Designing a minibinder against a copper-binding protein

The target is a copper-binding protein from Pseudomonadota.

Target sequence: MKTHFAIAAVATLALSGLAYAKGDLTLKPTELEELTVGLGDSGFGVSQQKYELETGKSYTLTIKSTGKKECAWQSPGLFQNIFLRKVEAGGMEIKAVHLTELEFEEEGEAEMFFVPIKPGNYAWYCKGMEERGMKGEFIVK

Starting binder sequence: SQEEEIKRMDEKLVVLAIAVAKSGSDEHLQYLKKAHSYEVEYYKVMARGGEEARQEAGRILEQLKAAAEELARRLAQ

Predicted structure:
């Protein structure tokens, strides 16, 4: 075999390696940019305001609070319209069908593993702090 | 084993969720939530420990499998 055959074989193996992890590609989530709440001198800043998501894709989102403001993090529309695989927090793996909130009373973080099911624009917010700007949205299509 | 089966079901539910999203059916979503509730109940029962809990969890696992199969059938229609 000459150089052309070897190049094609290498490319095929590289793609095959990525594709042949049974279950891993289907279950391997796309890692979203971390959402931090409690930023800035005031503690009302947020790192991200919008997430653009696709139905039928597996995601993970880490939500982190600085603790400057208590944040009862909610997104009722998103919570009703996803498959929630799990939440990881504090070394725990939390299995639940449905969330109503993730409450950060101090500095901390939680990671949600989920699949959006229905398209829509779903607000997220720190409950009671929306007028201070502790809010954003998930645009699911 | 029961442990291997629940791990297989963890993975299957994610695959089914992706298929439900593609279908866009509210009915399919409700079947997915039903199957998911059996999976959560399985872990809840197993957390109690002991042989009676394990036997009860085994029955819940069969309900989970049946619910997943029903959803798969509806998705194939």
């Amino acid at each position: 075999m000459k150089t052309h055959f070897a190049i094609a074989a290498v490319a095929t193996l590289a793609l095959s390696g990525l594709a042949y992890a049974k279950g891993d590609l289907t279950l391997k989530p796309t890692e979203l940019e971390e959402l931090t709440v409690g930023l800035g001198d005031s503690g009302f800043g947020v790192s991200q305001q919008k997430y653009e998501l696709e139905t039928g894709k597996s995601y993970t989102l880490t939500i982190k609070s600085t603790g400057k403001k208590e944040c009862a993090w909610q997104s009722p529309g998103l919570f009703q319209n996803i498959f929630l695989r799990k939440v990881e927090a504090g070394g725990m793996e939390i299995k639940a069908v449905h969330l109503t909130e993730l409450e950060f009373e101090e500095e901390g973080e939680a990671e949600m593993f989920f699949v959006p099911i229905k398209p829509g624009n779903y607000a997220w917010y720190c409950k009671g702090m929306e007028e201070r700007g502790m809010k954003g949205e998930f645009i699911v299509k | 084993s029961q442990e291997e089966e629940i791990k297989r079901m963890d993975e299957k539910l994610v695959v089914l969720a992706i298929a439900v999203a593609k279908s866009g059916s509210d009915e399919h979503l409700q079947y997915l939530k039903k199957a998911h509730s059996y999976e959560v109940e399985y872990y809840k029962v197993m957390a109690r420990g002991g042989e009676e809990a394990r036997q009860e969890a085994g029955r819940i696992l069969e309900q989970l499998k049946a619910a997943a199969e029903e959803l798969a059938r509806r998705l194939a229609q």

All structures and effects described here are computed predictions, and none has been measured in a laboratory.

The first design carries E11D/K33M, and the pair is predicted to be advantageous relative to the starting binder. In the binder's first helix, E11 only grazes target L27, whereas the shorter D11 packs against it and forms a salt bridge with target R85. In the second helix, K33 gives up a hydrogen bond to the backbone of target Q80, and M33 lies against target F83. A flexible, nonpolar methionine suits an aromatic neighbor, but either edit could be responsible for the gain. This design becomes the incumbent, the best so far and the basis for further edits.

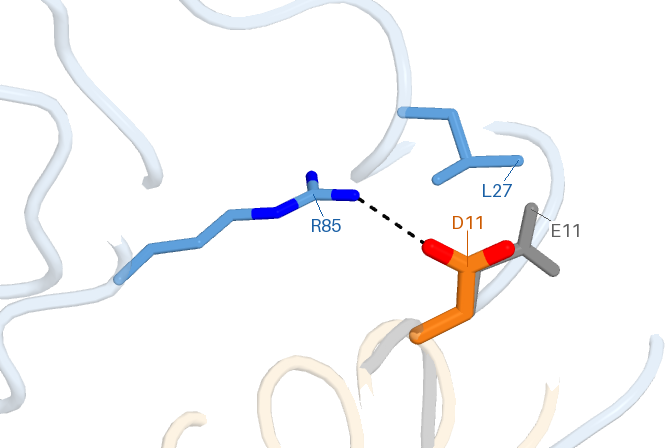
E11D beside target L27 and R85, with the old side chain in gray, the new one in orange and target residues in blue. Here and below, any dashes link polar atoms that lie close in one sampled model; the description keeps to bonds found in a majority of the models.

Adding D10E/L13W is predicted to be severely damaging. In the incumbent, these first-helix positions supply a salt bridge from D10 to target K95 and nonpolar contact between L13 and target F83. The variant cannot be placed reliably on the target, so its contacts are unknown. Glutamate preserves the charge while tryptophan adds considerable bulk, which makes crowding near F83 a plausible but unproven cause. Neither edit is kept.

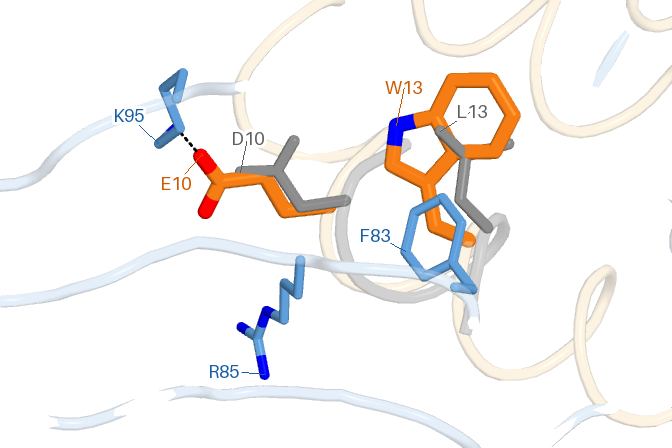
D10E/L13W with target F83, R85 and K95.

L64A, in the third helix, is predicted to be advantageous. Neither the leucine nor the alanine makes lasting contact with the target, and the only change noted at the interface is that binder H36 stops packing against target L84. The contacts do not explain the gain. L64A joins the incumbent.

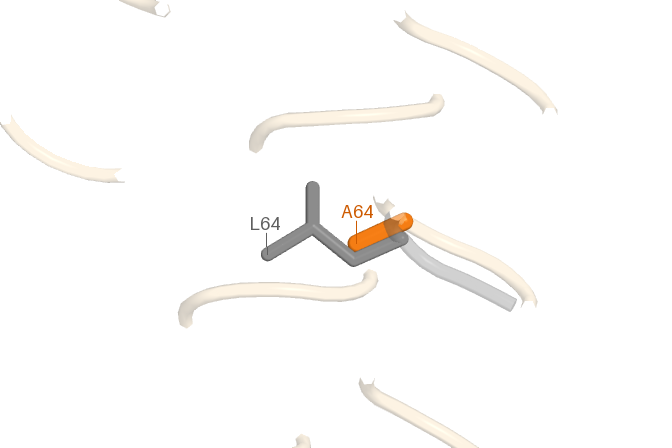
L64A, with no target residue near enough to be shown.

An advantageous effect is predicted for L29F, in the second helix. The incumbent's leucine rests on target I117, and phenylalanine keeps this contact while also reaching target N81 and K118. The broad, flat ring probably covers this loop surface more fully, meeting both the isoleucine and the hydrocarbon part of the lysine. The incumbent now carries E11D/L29F/K33M/L64A.

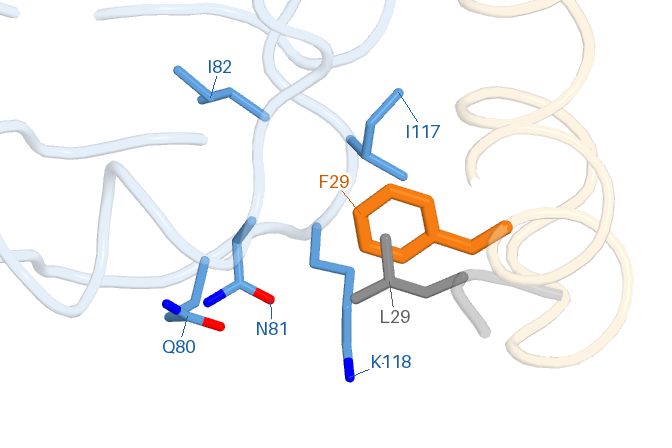
L29F among target Q80, N81, I82, I117 and K118.

One turn along the same helix, L32R is predicted to be highly damaging. Binder L32 packs against target F83, as do L13, A17, M33 and H36, and with arginine in its place no dependable binding arrangement emerges. The likely difficulty is that a long, charged side chain enters a largely nonpolar cluster, where it would lose contact with water. Leucine stays.

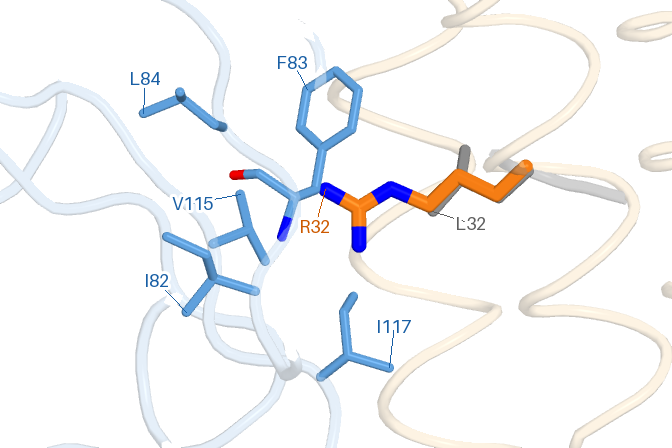
L32R modelled in the incumbent's pose, near target I82, F83, L84, V115 and I117.

F29Y adds just a hydroxyl group, and the prediction is that it is damaging. Tyrosine still touches target I117 and makes hydrogen bonds to the backbone of target Q80 and I82, but the packing against N81 and K118 disappears. Satisfying the hydroxyl may draw the ring away from the surface that phenylalanine covers. New hydrogen bonds need not repay lost packing, since the polar groups involved could otherwise bond to water. The incumbent keeps F29.

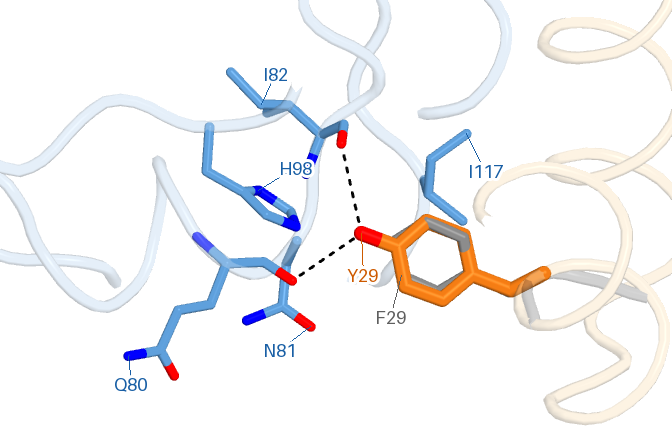
F29Y with target Q80, N81, I82, H98 and I117.

The next design, D10W, is predicted to be damaging. The salt bridge to target K95 is lost, and tryptophan lies against target R85 and K86 instead, while binder D11 pairs with R85, a contact that comes and goes between models. A large aromatic group may be a poor match for this charged part of the surface, although the contacts cannot separate the cost of adding the ring from that of removing the aspartate. The edit is dropped.

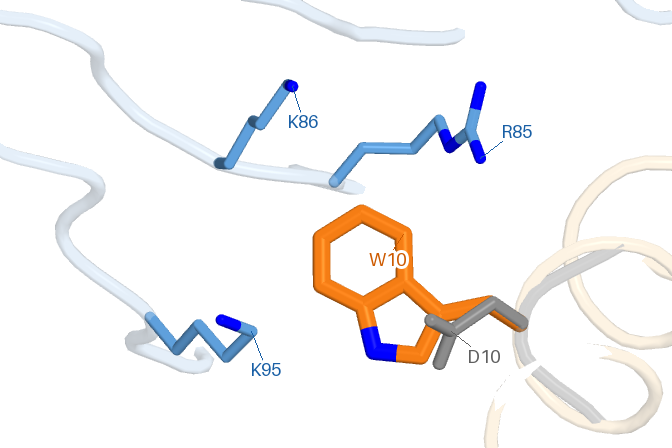
D10W near target R85, K86 and K95.

For V40F, in the second helix, the predicted effect is damaging. Valine fits against the target loop formed by K95, A96 and V97, whereas phenylalanine touches only V97. Both side chains are nonpolar, so shape is the likelier explanation: the compact valine can sit close along the loop, and the ring apparently cannot. V40 is retained.

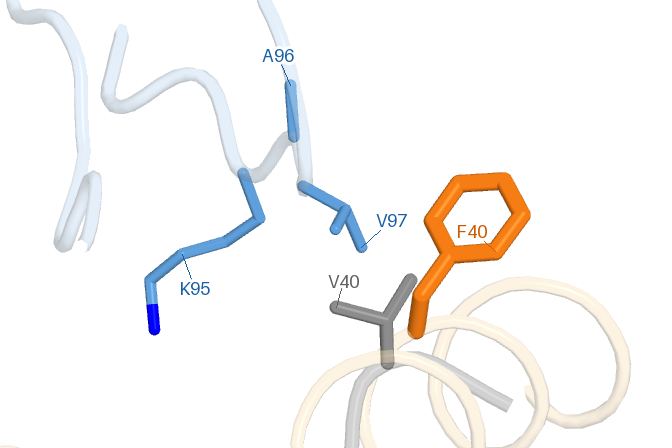
V40F against target K95, A96 and V97.

A76T is predicted to be tolerated, leaving the design about level with the incumbent. The position is at the end of the third helix, and neither residue has a persistent partner on the target, so a modest change in size and polarity has little to disturb. With no clear gain, it is not carried forward.

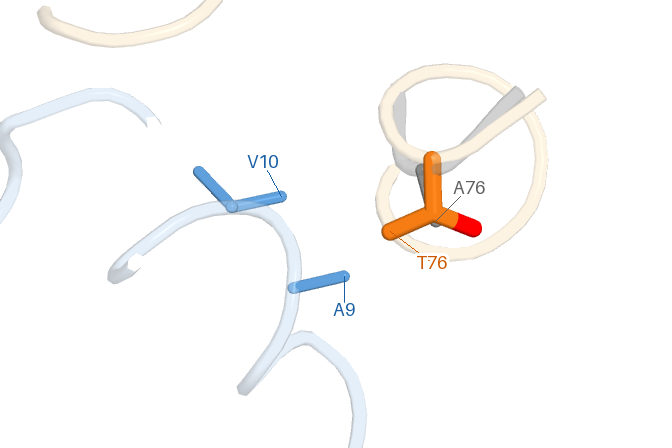
A76T with target A9 and V10.

Reversing a charge with D26R is predicted to be damaging. D26, early in the second helix, forms a salt bridge with target K118, while arginine finds no stable partner. Binder F29 also loses its contact with K118. This suggests that the aspartate both complements the lysine's charge and helps hold it against the ring, whereas arginine would repel it. D26 remains.

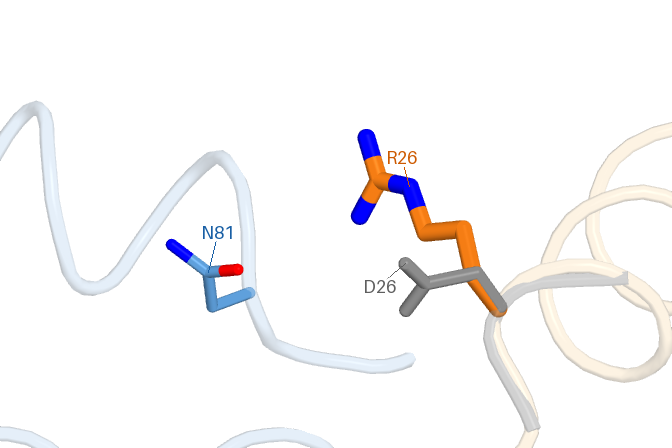
D26R near target N81.

The design with L13P is predicted to be very damaging. Proline still touches target F83, as leucine does, but the binder shifts on the target, and its second helix loses the contacts of V40 with target A96 and of Y43 with target K95. Proline lacks the backbone hydrogen needed for helical bonding, so a distortion of the first helix could well spread across the interface. The incumbent is unchanged.

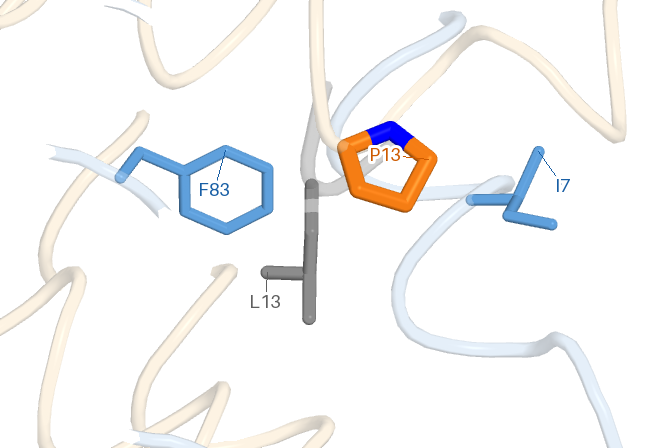
L13P with target I7 and F83.

By contrast, H36Q is predicted to be tolerated. Histidine, in the second helix, packs against target F83 and hydrogen-bonds to the backbone of target L84. Glutamine does both and also touches target V97. The position seems to call for a medium-sized polar side chain that can reach the backbone of this strand, with no need for a ring. The added contact brings no clear benefit, so H36 is kept.

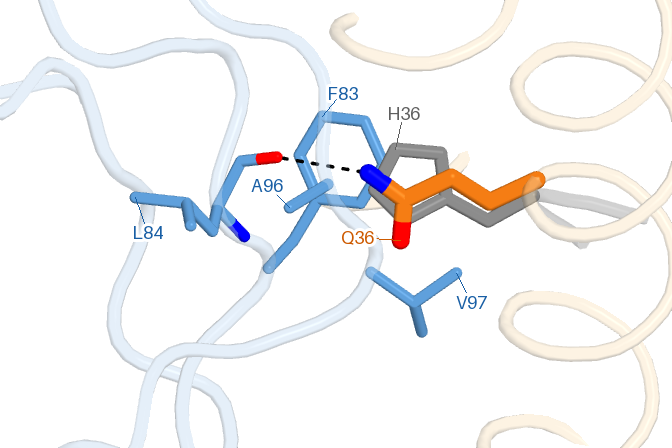
H36Q with target F83, L84, A96 and V97.

Together, S23T/F29W are predicted to be damaging. Position 23, at the end of the first helix, has no sustained contact with the target as either serine or threonine. W29 keeps target I117 and gains I82, but loses N81 and K118. The same losses occur with tyrosine, which points toward the larger ring, although a contribution from S23T cannot be excluded. Both edits are set aside.

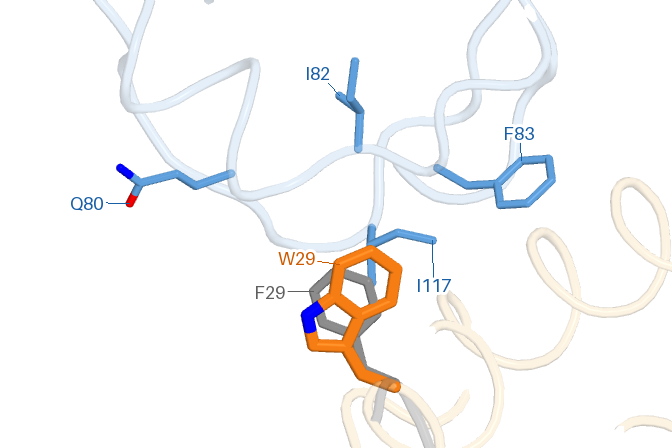
F29W in the S23T/F29W design, with target Q80, I82, F83 and I117.

D11E/F29W, which also restores the starting glutamate, is likewise predicted to be damaging. Neither the incumbent's D11 nor the variant's E11 holds a steady contact with the target, so the earlier bridge to R85 is not a fixed feature. W29 touches only target I117, and binder I18 picks up a contact with target V115. Tryptophan is not tested alone, but its loss of N81 and K118 in both backgrounds suggests that it fits less well than phenylalanine. This pair is not adopted either.

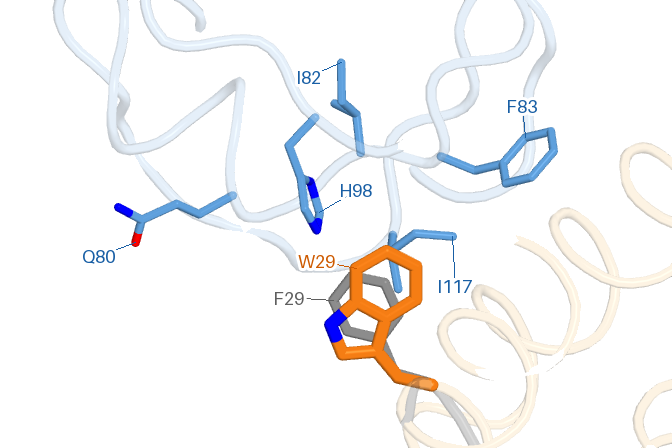
F29W in the D11E/F29W design, with target Q80, I82, F83, H98 and I117.

Near the end of the first helix, K22Q is predicted to be tolerated. The binder's lysine has no regular contact with the target, and glutamine merely brushes a target lysine that also happens to be numbered 22. The charge at this peripheral position appears to matter little, and the incumbent stands.

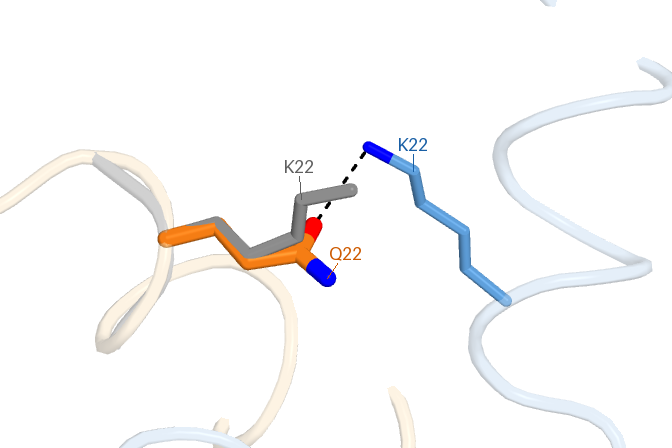
Binder edit K22Q beside the target's own K22.

A severely damaging effect is predicted for F29Y/L32K. The edits replace the phenylalanine that covers target N81, I117 and K118 and the leucine that meets target F83, and the resulting complex is too uncertain for contacts to be assigned. F29Y alone is less harmful, so L32K probably adds to the damage. That reading agrees with L32R, which also puts a positive charge beside F83. Neither edit is taken up.

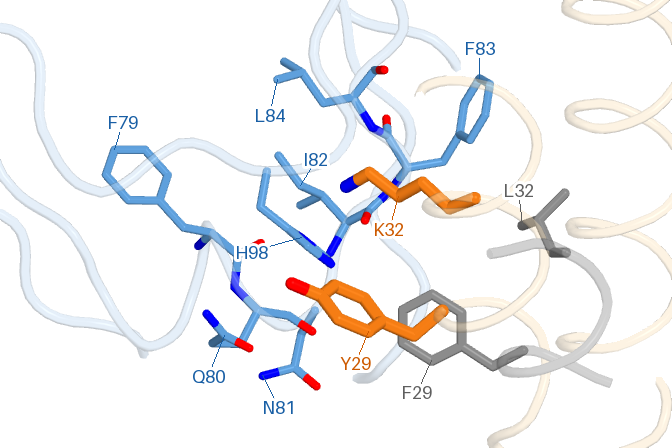
F29Y/L32K modelled in the incumbent's pose, near target residues F79 through L84 and H98.

A17V, a small enlargement in the first helix, is predicted to be strongly damaging. Valine touches target F83 and V115 just as alanine does, but the binder moves. It loses the D10 salt bridge to target K95, the L13 contact with F83 and the V14 contact with target R85, while binder V14 and I18 now meet target L25. The helix seems to approach so closely here that a branched side chain cannot fit without displacing it. Alanine is retained.

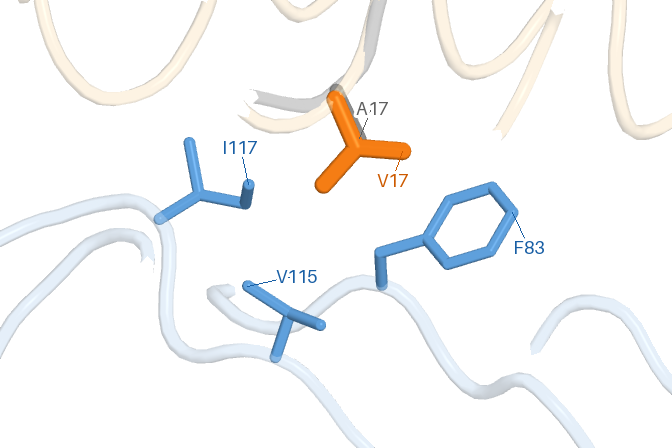
A17V against target F83, V115 and I117.

D10S is predicted to be tolerated, with little change from the incumbent. Serine barely reaches target K95 and cannot replace the salt bridge, so that bridge appears dispensable. In turn, the damage from D10W probably owes more to the bulky ring than to the missing charge. The edit offers no clear gain and is not kept.

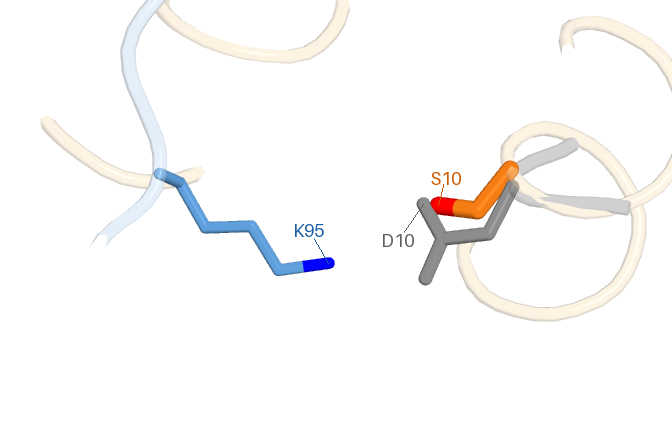
D10S beside target K95.

The best design overall carries E11D/L29F/K33M/L64A. It is predicted to be much better than the starting binder, and its interface is modelled with confidence.

Final binder sequence: SQEEEIKRMDDKLVVLAIAVAKSGSDEHFQYLMKAHSYEVEYYKVMARGGEEARQEAGRILEQAKAAAEELARRLAQ

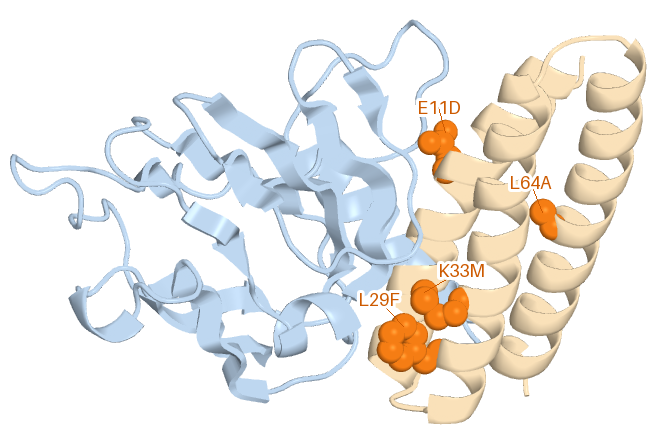
The final complex, with the target in pale blue, the binder in pale orange and the side chains that differ from the start as orange spheres.

For this target, the predictions favor a closely fitted, mostly nonpolar surface around its F83, supplied by the binder's first two helices. They favor leucine at binder positions 13 and 32 and the small alanine at 17. Methionine at 33 joins this cluster, though its benefit is not separated from that of E11D. Position 36 accepts histidine or glutamine, either of which can hydrogen-bond to the backbone of target L84.

Around this center, the preferred residues are phenylalanine at 29 for target N81, I117 and K118, aspartate at 26 for the charge of K118, and a compact valine at 40 for the target's K95 to V97 loop. Binder V14, I18, A21 and Y43 complete the modelled interface but are not varied. Position 10 accepts aspartate or serine, positions 22 and 76 tolerate the mild changes tried, and alanine is favored at 64 for reasons the contacts do not reveal.

The predictions argue most strongly against positive charge at 32, proline at 13 and added bulk at 17. They also disfavor arginine at 26, large rings at 10 and 40, and tyrosine or probably tryptophan at 29.